An arginine sits on a helix of the heme-degrading monooxygenase HmoA from Bradyrhizobium, with glutamates to one side and a valine, a methionine and two lysines to the other. This surface is the target of an 81-residue helical minibinder. All structures and binding effects described here come from computation rather than measurement.

Target sequence: MIDDNAREQRSGWRRNNTDRDFELYSGDGFQPASDIGSTEDCNMIGEVIVVGDLKLRENAALDEYNRLGERMYDIVSRLPGFLSVKSFKAEDGEELTLFRFASEEALEAWRNHPDHVKTMKRGHAEFYASGFLQICKVIREVGPFEHA

Starting binder: MTLEEAKADAREGNYSSAAVALLLRSGDPEGRDLAFEYAYYILGSDSEFDYFMRRQGFTPEEREELKRMWREYRARMRAAQ

Predicted structure:
């Protein structure tokens, strides 16, 4: 858990605003009825990662922004299917935040949460100068490894 | 859920994917603009809007038309600034 750091330190990992790699997988993310052969198929599709880089305006009210971030963490961390959030800051100051959810449905519940919707509207109106979000699905995983 | 219920919820920022889909299908200009607002602030791109509509069962033709209308909505929003 690194929400306090995430709210003040946005890890950044810039991407062009294009549809490249993510469309290849999300195109295959199509789920025909035949893929729903068991009651647990949705849970077995894999985790969803949201990669976010939202840059603040120079005159953004940082205290209010951070307060909203703390409230949003309290909400998202209690939603079913939330796994983690972590922020990274590069040496050049670029910040990137990674959210992990157990499923697309879990992400949808967060995206549609009324307080999150209101906060996103405020972000566009008051805080964000620019940015992007990339929605990724984990297709395979190796590990975790433990050697102790 | 009725059209008027979905519109009232959307005015308060209360959306569900089913309600947004209903608003998009309704033919009601206010309802459509409320759904386009959701697409602007929450979905954020043509590709995310297309994916949303695909999951909600919209045909390719419907999705292309709604994306054109959404681009017009965004143009109106920029001009109003």
């Amino acid at each position: 858990m690194i929400d306090d750091n995430a709210r003040e330190q946005r890890s950044g990992w810039r991407r062009n605003n294009t549809d490249r790699d993510f469309e290849l997988y999300s195109g295959d993310g199509f789920q025909p009825a035949s893929d729903i052969g068991s009651t647990e198929d949705c849970n077995m599709i894999g985790e969803v990662i949201v990669v976010g880089d939202l840059k603040l305006r120079e005159n953004a009210a940082l205290d209010e922004y951070n307060r909203l971030g703390e409230r949003m963490y309290d909400i998202v961390s209690r939603l079913p299917g939330f796994l983690s959030v972590k922020s990274f800051k590069a040496e050049d100051g670029e910040e990137l935040t990674l959210f992990r959810f157990a499923s697309e449905e879990a992400l949808e519940a967060w995206r549609n949460h009324p307080d999150h919707v209101k906060t996103m509207k405020r972000g566009h109106a008051e805080f964000y100068a620019s940015g992007f979000l990339q929605i990724c699905k984990v297709i395979r995983e190796v590990g975790p490894f433990e050697h102790a | 859920m009725t059209l008027e219920e979905a519109k009232a919820d959307a005015r308060e920022g209360n959306y569900s994917s089913a309600a947004v889909a209903l608003l998009l299908r309704s033919g009601d200009p206010e309802g459509r603009d409320l759904a386009f607002e959701y697409a602007y602030y929450i979905l954020g791109s043509d590709s995310e809007f297309d994916y949303f509509m695909r999951r909600q069962g919209f045909t390719p033709e419907e999705r292309e038309e709604l994306k054109r209308m959404w681009r017009e909505y965004r143009a109106r929003m920029r001009a109003a600034q």

The arginine is Arg111. Residues numbered above 100 always belong to HmoA, and lower numbers belong to the binder unless marked otherwise. Each step mutates the template, meaning the best design so far, and is judged against it.

Problem: Y15R/Y51F changes a loop and helix 4. The claim is that this variant binds better than the starting template. Agree or disagree?

Solution: Disagree; it is predicted to bind far worse. In the template, Tyr15 rests against Val117 and Tyr51 hydrogen-bonds to Glu104. The mutations put a charge beside the valine and remove the bonding hydroxyl. Either could matter, and the variant has no reliable bound structure to tell us which.

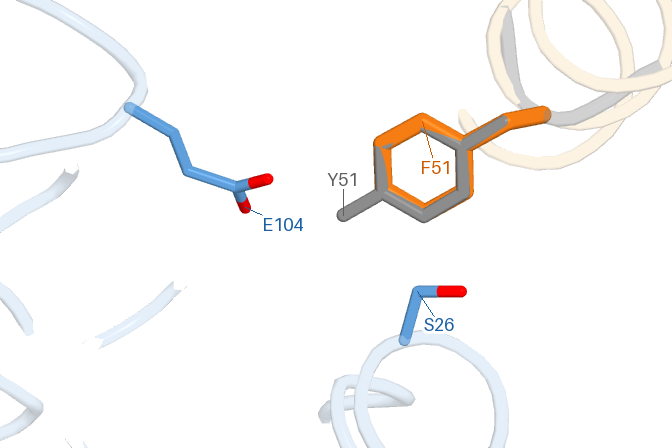
Y51F overlaid on the template's pose near target Ser26 and Glu104, with the old side chain gray, the new one orange and target residues blue. The close-ups each come from a single predicted structure, whose polar contacts are dashed; the text counts only contacts that most of the models share.

Problem: Does I42E/S47N, in helices 3 and 4, compromise recognition of HmoA?

Solution: Yes, predicted recognition is compromised. Ile42 lies against Arg111, Val117 and Met120, whereas Ser47 only grazes target Glu23. The variant cannot be placed with confidence, but a carboxylate in that largely nonpolar patch is a plausible cause.

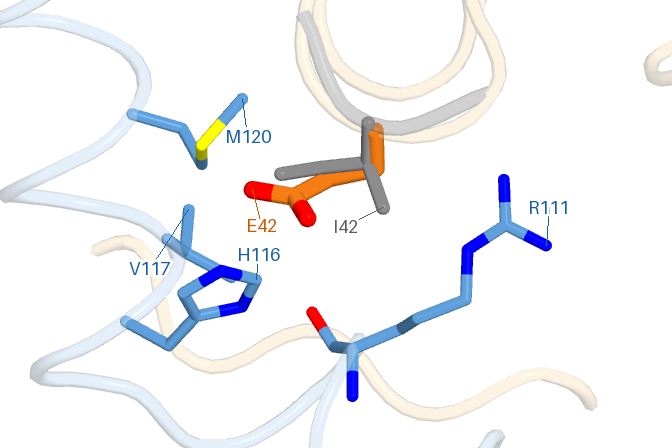
I42E overlaid on the template's pose, with target Arg111, Val117 and Met120.

Problem: Is G13D/S17D, in the first loop and helix 2, an improvement over the template?

Solution: Yes, a predicted improvement, and it becomes the template. Gly13 hardly reaches the target, but Asp13 contacts Val117 and Lys118 and forms a salt bridge with Lys121. Asp17 trades serine's hydrogen bond to Glu108 for one to Asn112. Glu12 also gains a backbone hydrogen bond to Lys118. Together these gains seem to outweigh placing Asp17 near the like-charged Glu108 and losing the bridge from Arg55 to Glu105.

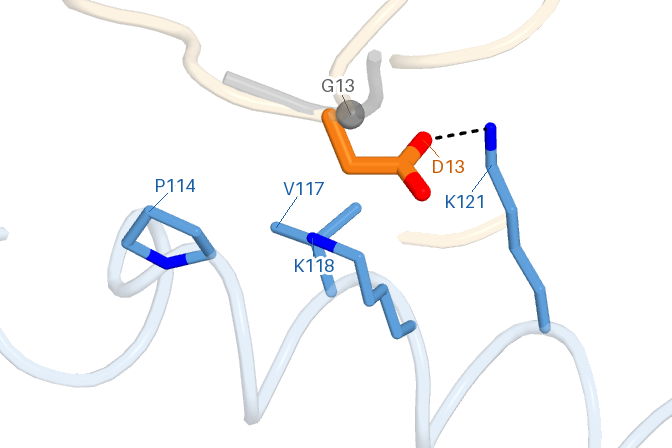
G13D with target Pro114, Val117, Lys118 and Lys121.

Problem: Y41V/E48Q, in helices 3 and 4, is said to make a better binder than the template. Agree or disagree?

Solution: Disagree; computed binding is far worse. Val41 keeps tyrosine's neighbors, Lys121 and His124, and adds Met120, but offers less surface. Neutral Gln48 touches Ile135 instead of pairing with Arg111. Glu37 also loses Lys121, and Ile42 loses its backbone bond to Arg111. New links from Asp17 and Tyr38 to that arginine apparently cannot compensate.

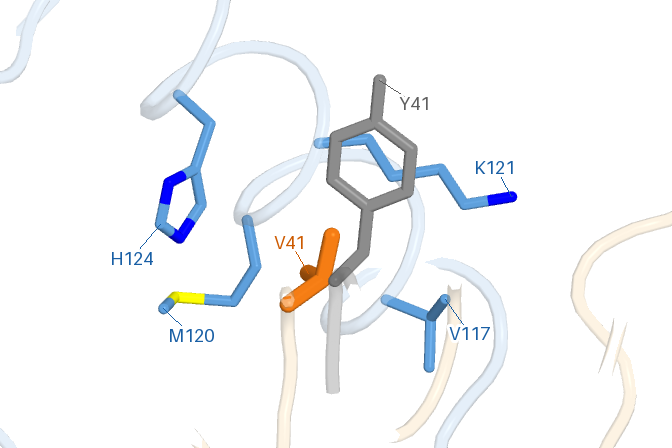
Y41V with target Met120, Lys121 and His124.

Problem: Does E12M, in helix 1, compromise recognition?

Solution: Yes, modelled recognition suffers badly. Glu12 contributes a backbone hydrogen bond to Lys118, which methionine could in principle keep, yet no dependable complex emerges. The contacts do not explain this, though losing a negative charge near the target's lysines may contribute.

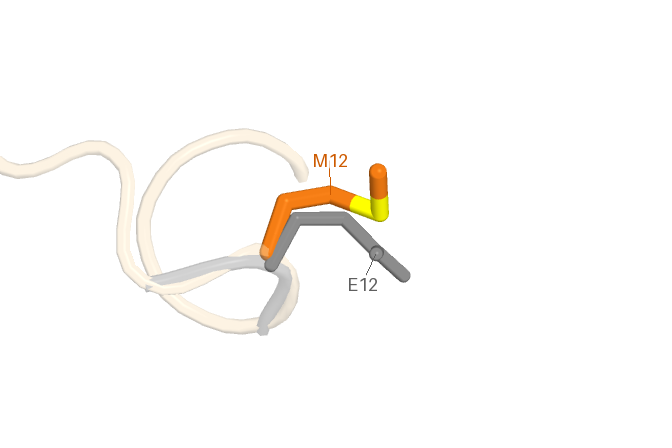
E12M overlaid on the template's pose, with no target residue close enough to draw.

Problem: Is R55K/M69A, in helices 4 and 5, an improvement for binding HmoA?

Solution: Yes, the prediction improves, and both mutations carry forward. Arg55 pairs with Glu108 in the template, while Lys55 pairs with Glu104. Position 69 makes no lasting contact before or after. Meanwhile, Arg111 exchanges its bonds to Glu48 and the Ile42 backbone for bonds to Asp17 and Tyr38. This rearrangement may help, although neither mutation can be credited alone.

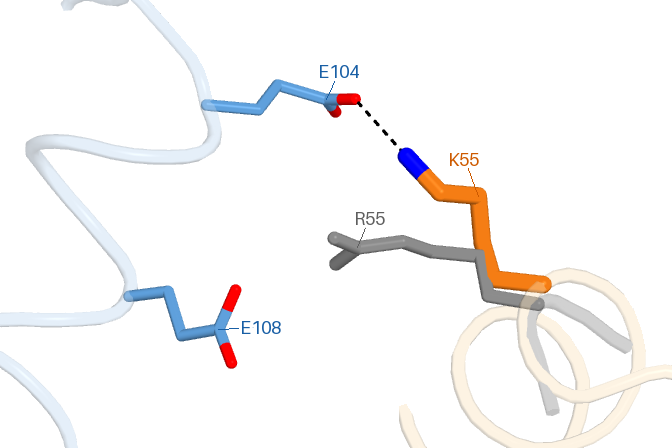
R55K with target Glu104 and Glu108.

Problem: The claim is that F52H, in helix 4, binds better than the template. Agree or disagree?

Solution: Agree, it is predicted to bind better, and His52 joins the template. Phe52 has no steady partner, whereas histidine brushes Arg111, and Asp17 gains a backbone hydrogen bond to Glu108. With so little direct contact, the smaller, more polar ring may act by letting its neighbors settle.

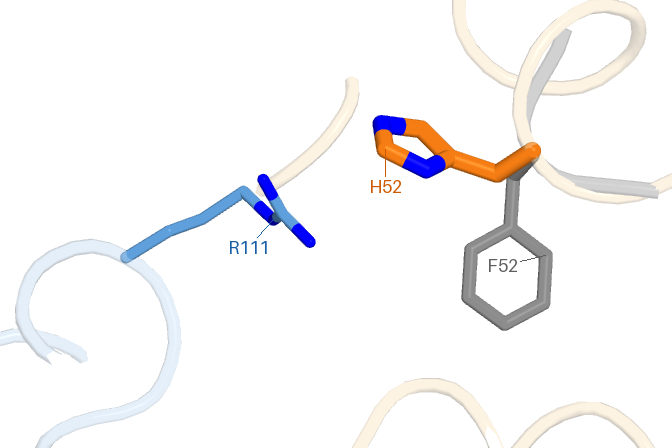
F52H with target Arg111.

Problem: Does D17W/I42W, in helices 2 and 3, compromise recognition?

Solution: Yes, predicted recognition falls sharply, and the binder sits differently. Asp17's bonds to Glu108, Arg111 and Asn112 vanish, leaving Trp17 skimming Arg122 and Glu126. Trp42 leaves isoleucine's patch for target Arg67, Leu68, Lys118, Thr119 and Arg122. The original fit probably cannot accommodate one or both bulky rings.

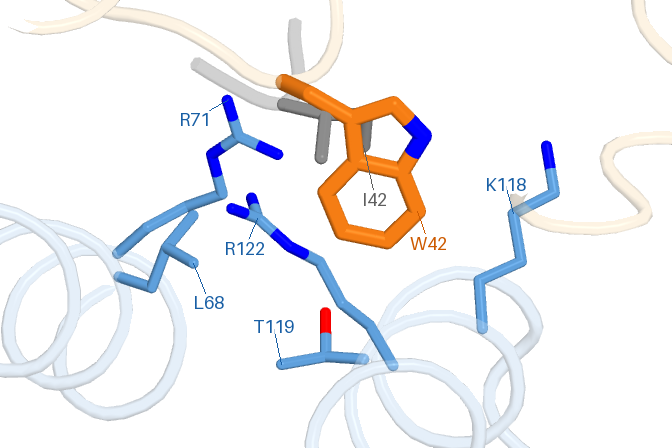
I42W with the old binder overlaid on the new pose, near target Leu68, Lys118, Thr119 and Arg122.

Problem: Is L43F, in helix 3, an improvement over the template?

Solution: No, it is a large step backward in computed binding. Leu43 scarcely meets Arg111, while Phe43 presses against it, as His52 now does. However, Asp17 loses its hydrogen bonds to Glu108 and Asn112. The extra packing appears to displace more valuable polar contacts.

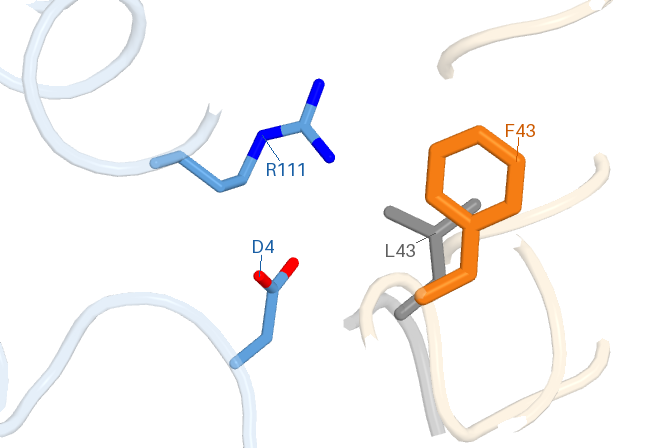
L43F with target Asp4 and Arg111.

Problem: Y38W, in helix 3, is said to make a better binder. Agree or disagree?

Solution: Disagree; it is expected to bind far worse. Tyr38 hydrogen-bonds to both Arg111 and Asn112, but Trp38 retains only Asn112. A tyrosine hydroxyl can both donate and accept hydrogen bonds, while tryptophan's ring NH only donates, which likely leaves the arginine short of an acceptor.

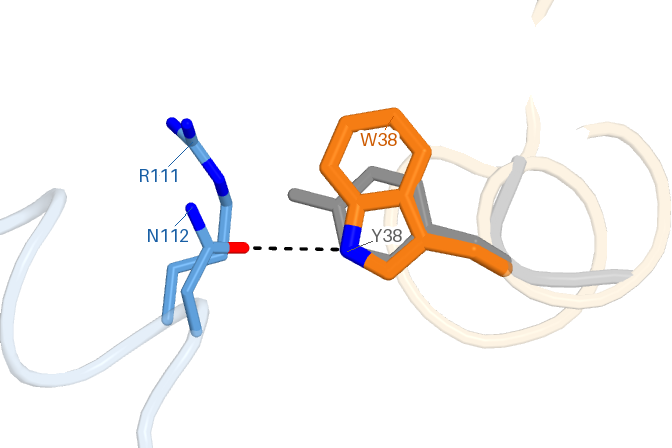
Y38W with the old binder overlaid on the new pose, near target Arg111 and Asn112.

Problem: Does E37F/I42L, both in helix 3, compromise recognition?

Solution: Yes, severely, according to the prediction. Phenylalanine cannot replace Glu37's salt bridge to Lys121, and leucine branches differently from the isoleucine that fits against Val117 and Met120. No trustworthy pose results, and the two effects cannot be separated.

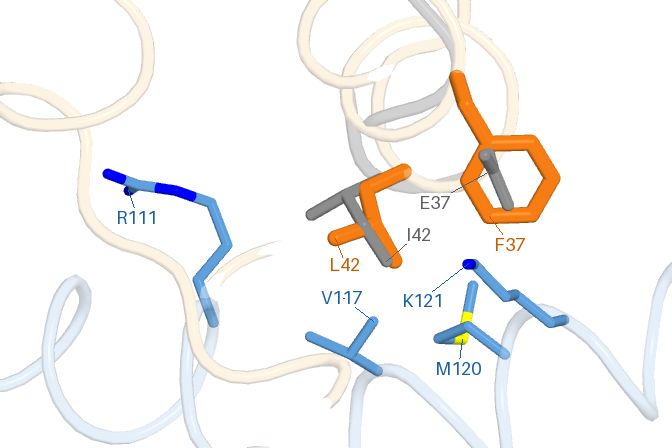
E37F/I42L overlaid on the template's pose, with target Arg111, Val117, Met120 and Lys121.

Problem: Is D13G/Y15R, in the first loop, an improvement for binding?

Solution: No, it is a major predicted setback, with no well-defined complex. Asp13 and Tyr15 both cover Val117, and Asp13 pairs with Lys121. Removing an acid while adding an arginine makes the loop more positive, which probably suits the nearby lysines poorly.

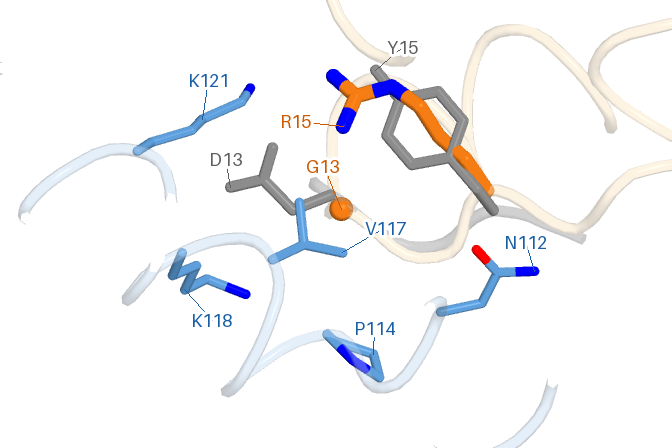
D13G/Y15R overlaid on the template's pose, with target Pro114, Val117, Lys118 and Lys121.

Problem: The claim is that Y41I, in helix 3, binds better than the template. Agree or disagree?

Solution: Disagree; modelled binding is far worse, and the binder's placement becomes uncertain. Tyr41 lies against Lys121 and His124. Along with the earlier valine variant, this single mutation suggests that a branched aliphatic side chain cannot replace tyrosine's reach and flat face.

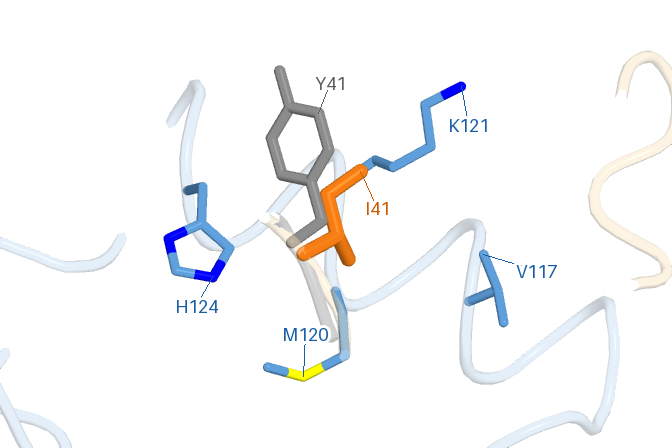
Y41I with target Val117, Met120, Lys121 and His124.

Problem: Does D17E/H52S, in helices 2 and 4, compromise recognition?

Solution: Yes, computed recognition weakens. Glu17 remains near the like-charged Glu108 but makes none of aspartate's bonds, and Ser52 has no lasting contact. Arg111 returns to Glu48 and the Ile42 backbone, leaving Tyr38, while Lys55 loses Glu104. Side-chain length may matter at position 17, though the serine could share the blame.

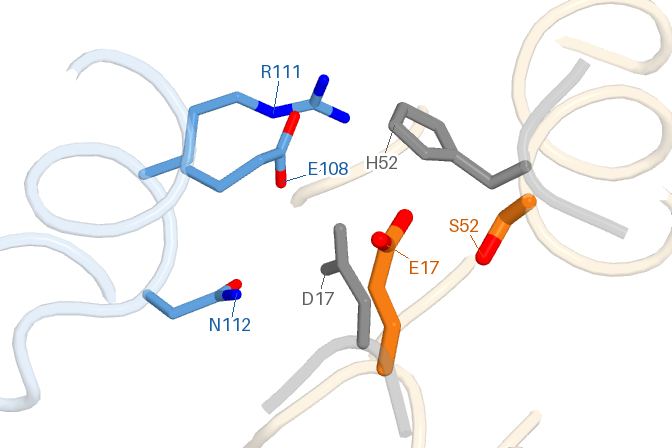
D17E/H52S with target Glu108, Arg111 and Asn112.

Problem: Is E37D/L43F, both in helix 3, an improvement over the template?

Solution: No, predicted binding is much worse. The shorter Asp37 keeps the salt bridge to Lys121 but no longer packs against it. Phe43 again leans on Arg111, and Asp17 loses the same hydrogen bonds as before. L43F alone is already very costly, so this says little about E37D.

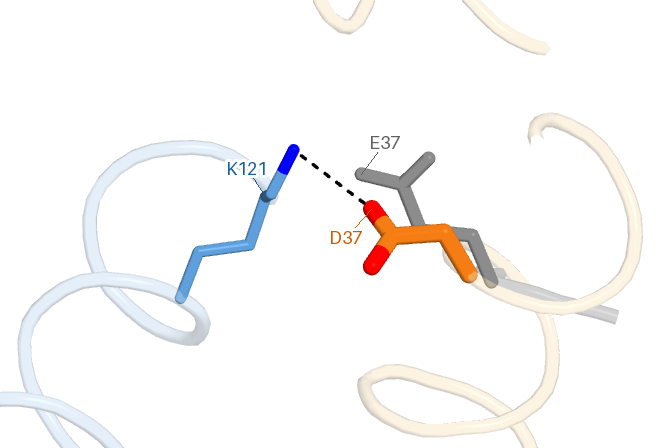
E37D with target Lys121.

Problem: D17S restores the starting residue in helix 2, and the claim is that it binds better. Agree or disagree?

Solution: Disagree; it is predicted to bind far worse. Ser17 hydrogen-bonds to Glu108 and avoids charge repulsion, but gives up Arg111 and Asn112. The arginine also leaves Tyr38 for Glu48 and the Ile42 backbone. This step isolates Asp17, whose bonds appear to be worth more than the repulsion costs.

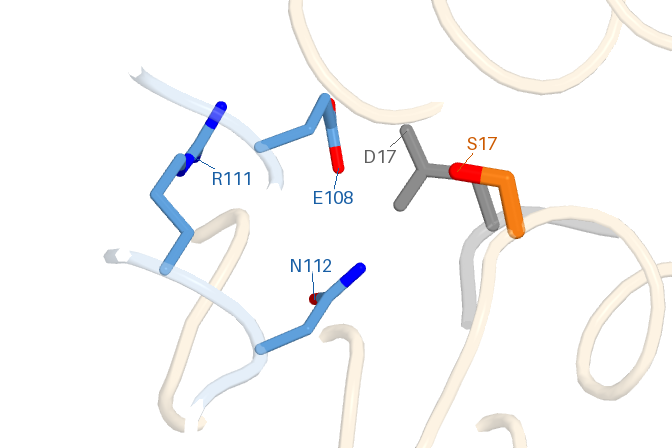
D17S with target Glu108, Arg111 and Asn112.

Problem: Does H52W, in helix 4, compromise recognition?

Solution: Yes, modelled recognition drops steeply. Trp52 loses histidine's light touch on Arg111, and Asp17 loses its bonds to Glu108 and Arg111. The arginine again turns to Glu48 and Ile42, and Lys55 gains a bridge to Glu108. The large ring seems to act indirectly, by disturbing the network around Asp17.

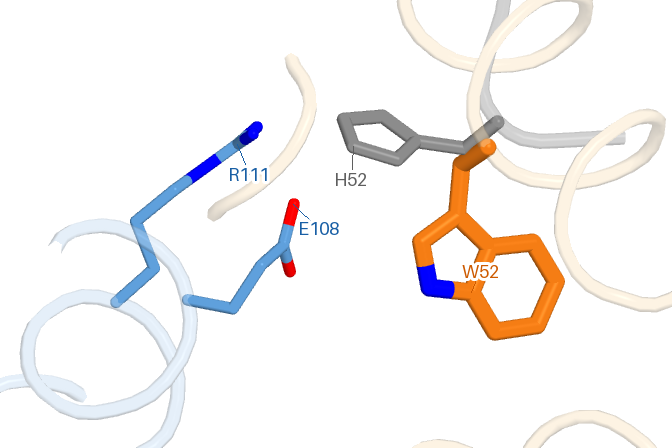
H52W with target Glu108 and Arg111.

Problem: Is Y51F/K55I, both in helix 4, an improvement for binding HmoA?

Solution: No, it is a predicted step backward. Tyr51 and Lys55 hold Glu104 through a hydrogen bond and a salt bridge. Phe51 only grazes it and Ile55 makes no steady contact, so the loss likely reflects a carboxylate deprived of both polar partners.

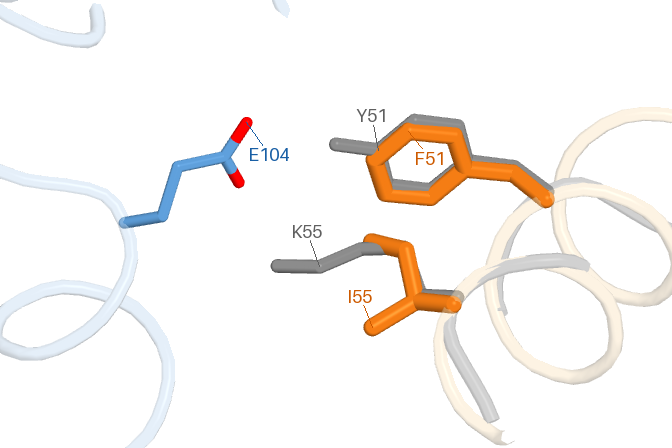
Y51F/K55I with target Glu104.

The best design in the series carries G13D/S17D/F52H/R55K/M69A. It is predicted to bind far better than the start, with a confidently modelled interface.

Final binder: MTLEEAKADAREDNYSDAAVALLLRSGDPEGRDLAFEYAYYILGSDSEFDYHMRKQGFTPEEREELKRAWREYRARMRAAQ

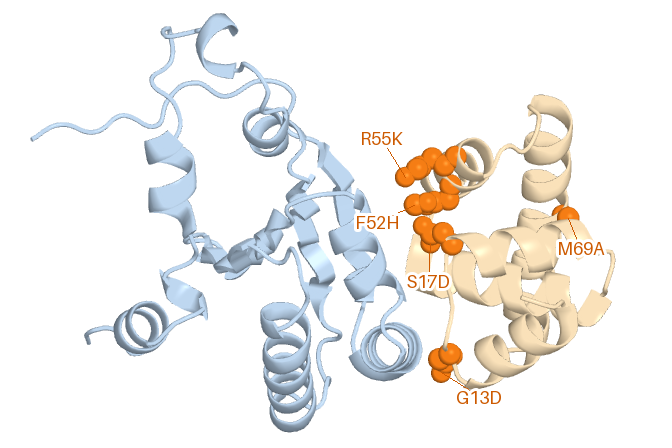
The final complex, with HmoA pale blue, the binder pale orange and side chains that differ from the start as orange spheres.

The predictions favor a binder that meets Arg111 and Asn112 with a short acid, Asp17, and a hydroxyl-bearing ring, Tyr38, with histidine nearby at position 52. Toward Val117, Met120 and His124, they favor the packing of Tyr15, Ile42 and Tyr41. Near Lys118 and Lys121 they favor acids, namely Glu12, Asp13 and Glu37, and at Glu104 the polar pair Tyr51 and Lys55. Single mutations support the choices at positions 12, 17, 38, 41, 43 and 52, while the others rest on paired mutations and contacts.

The same predictions argue against larger rings around Arg111, especially at positions 38, 43 and 52. They also discourage replacing Ile42, shortening Tyr41, making the first loop more positive or stripping Glu104 of its partners. An added contact is unlikely to help if it costs Asp17 its bonds.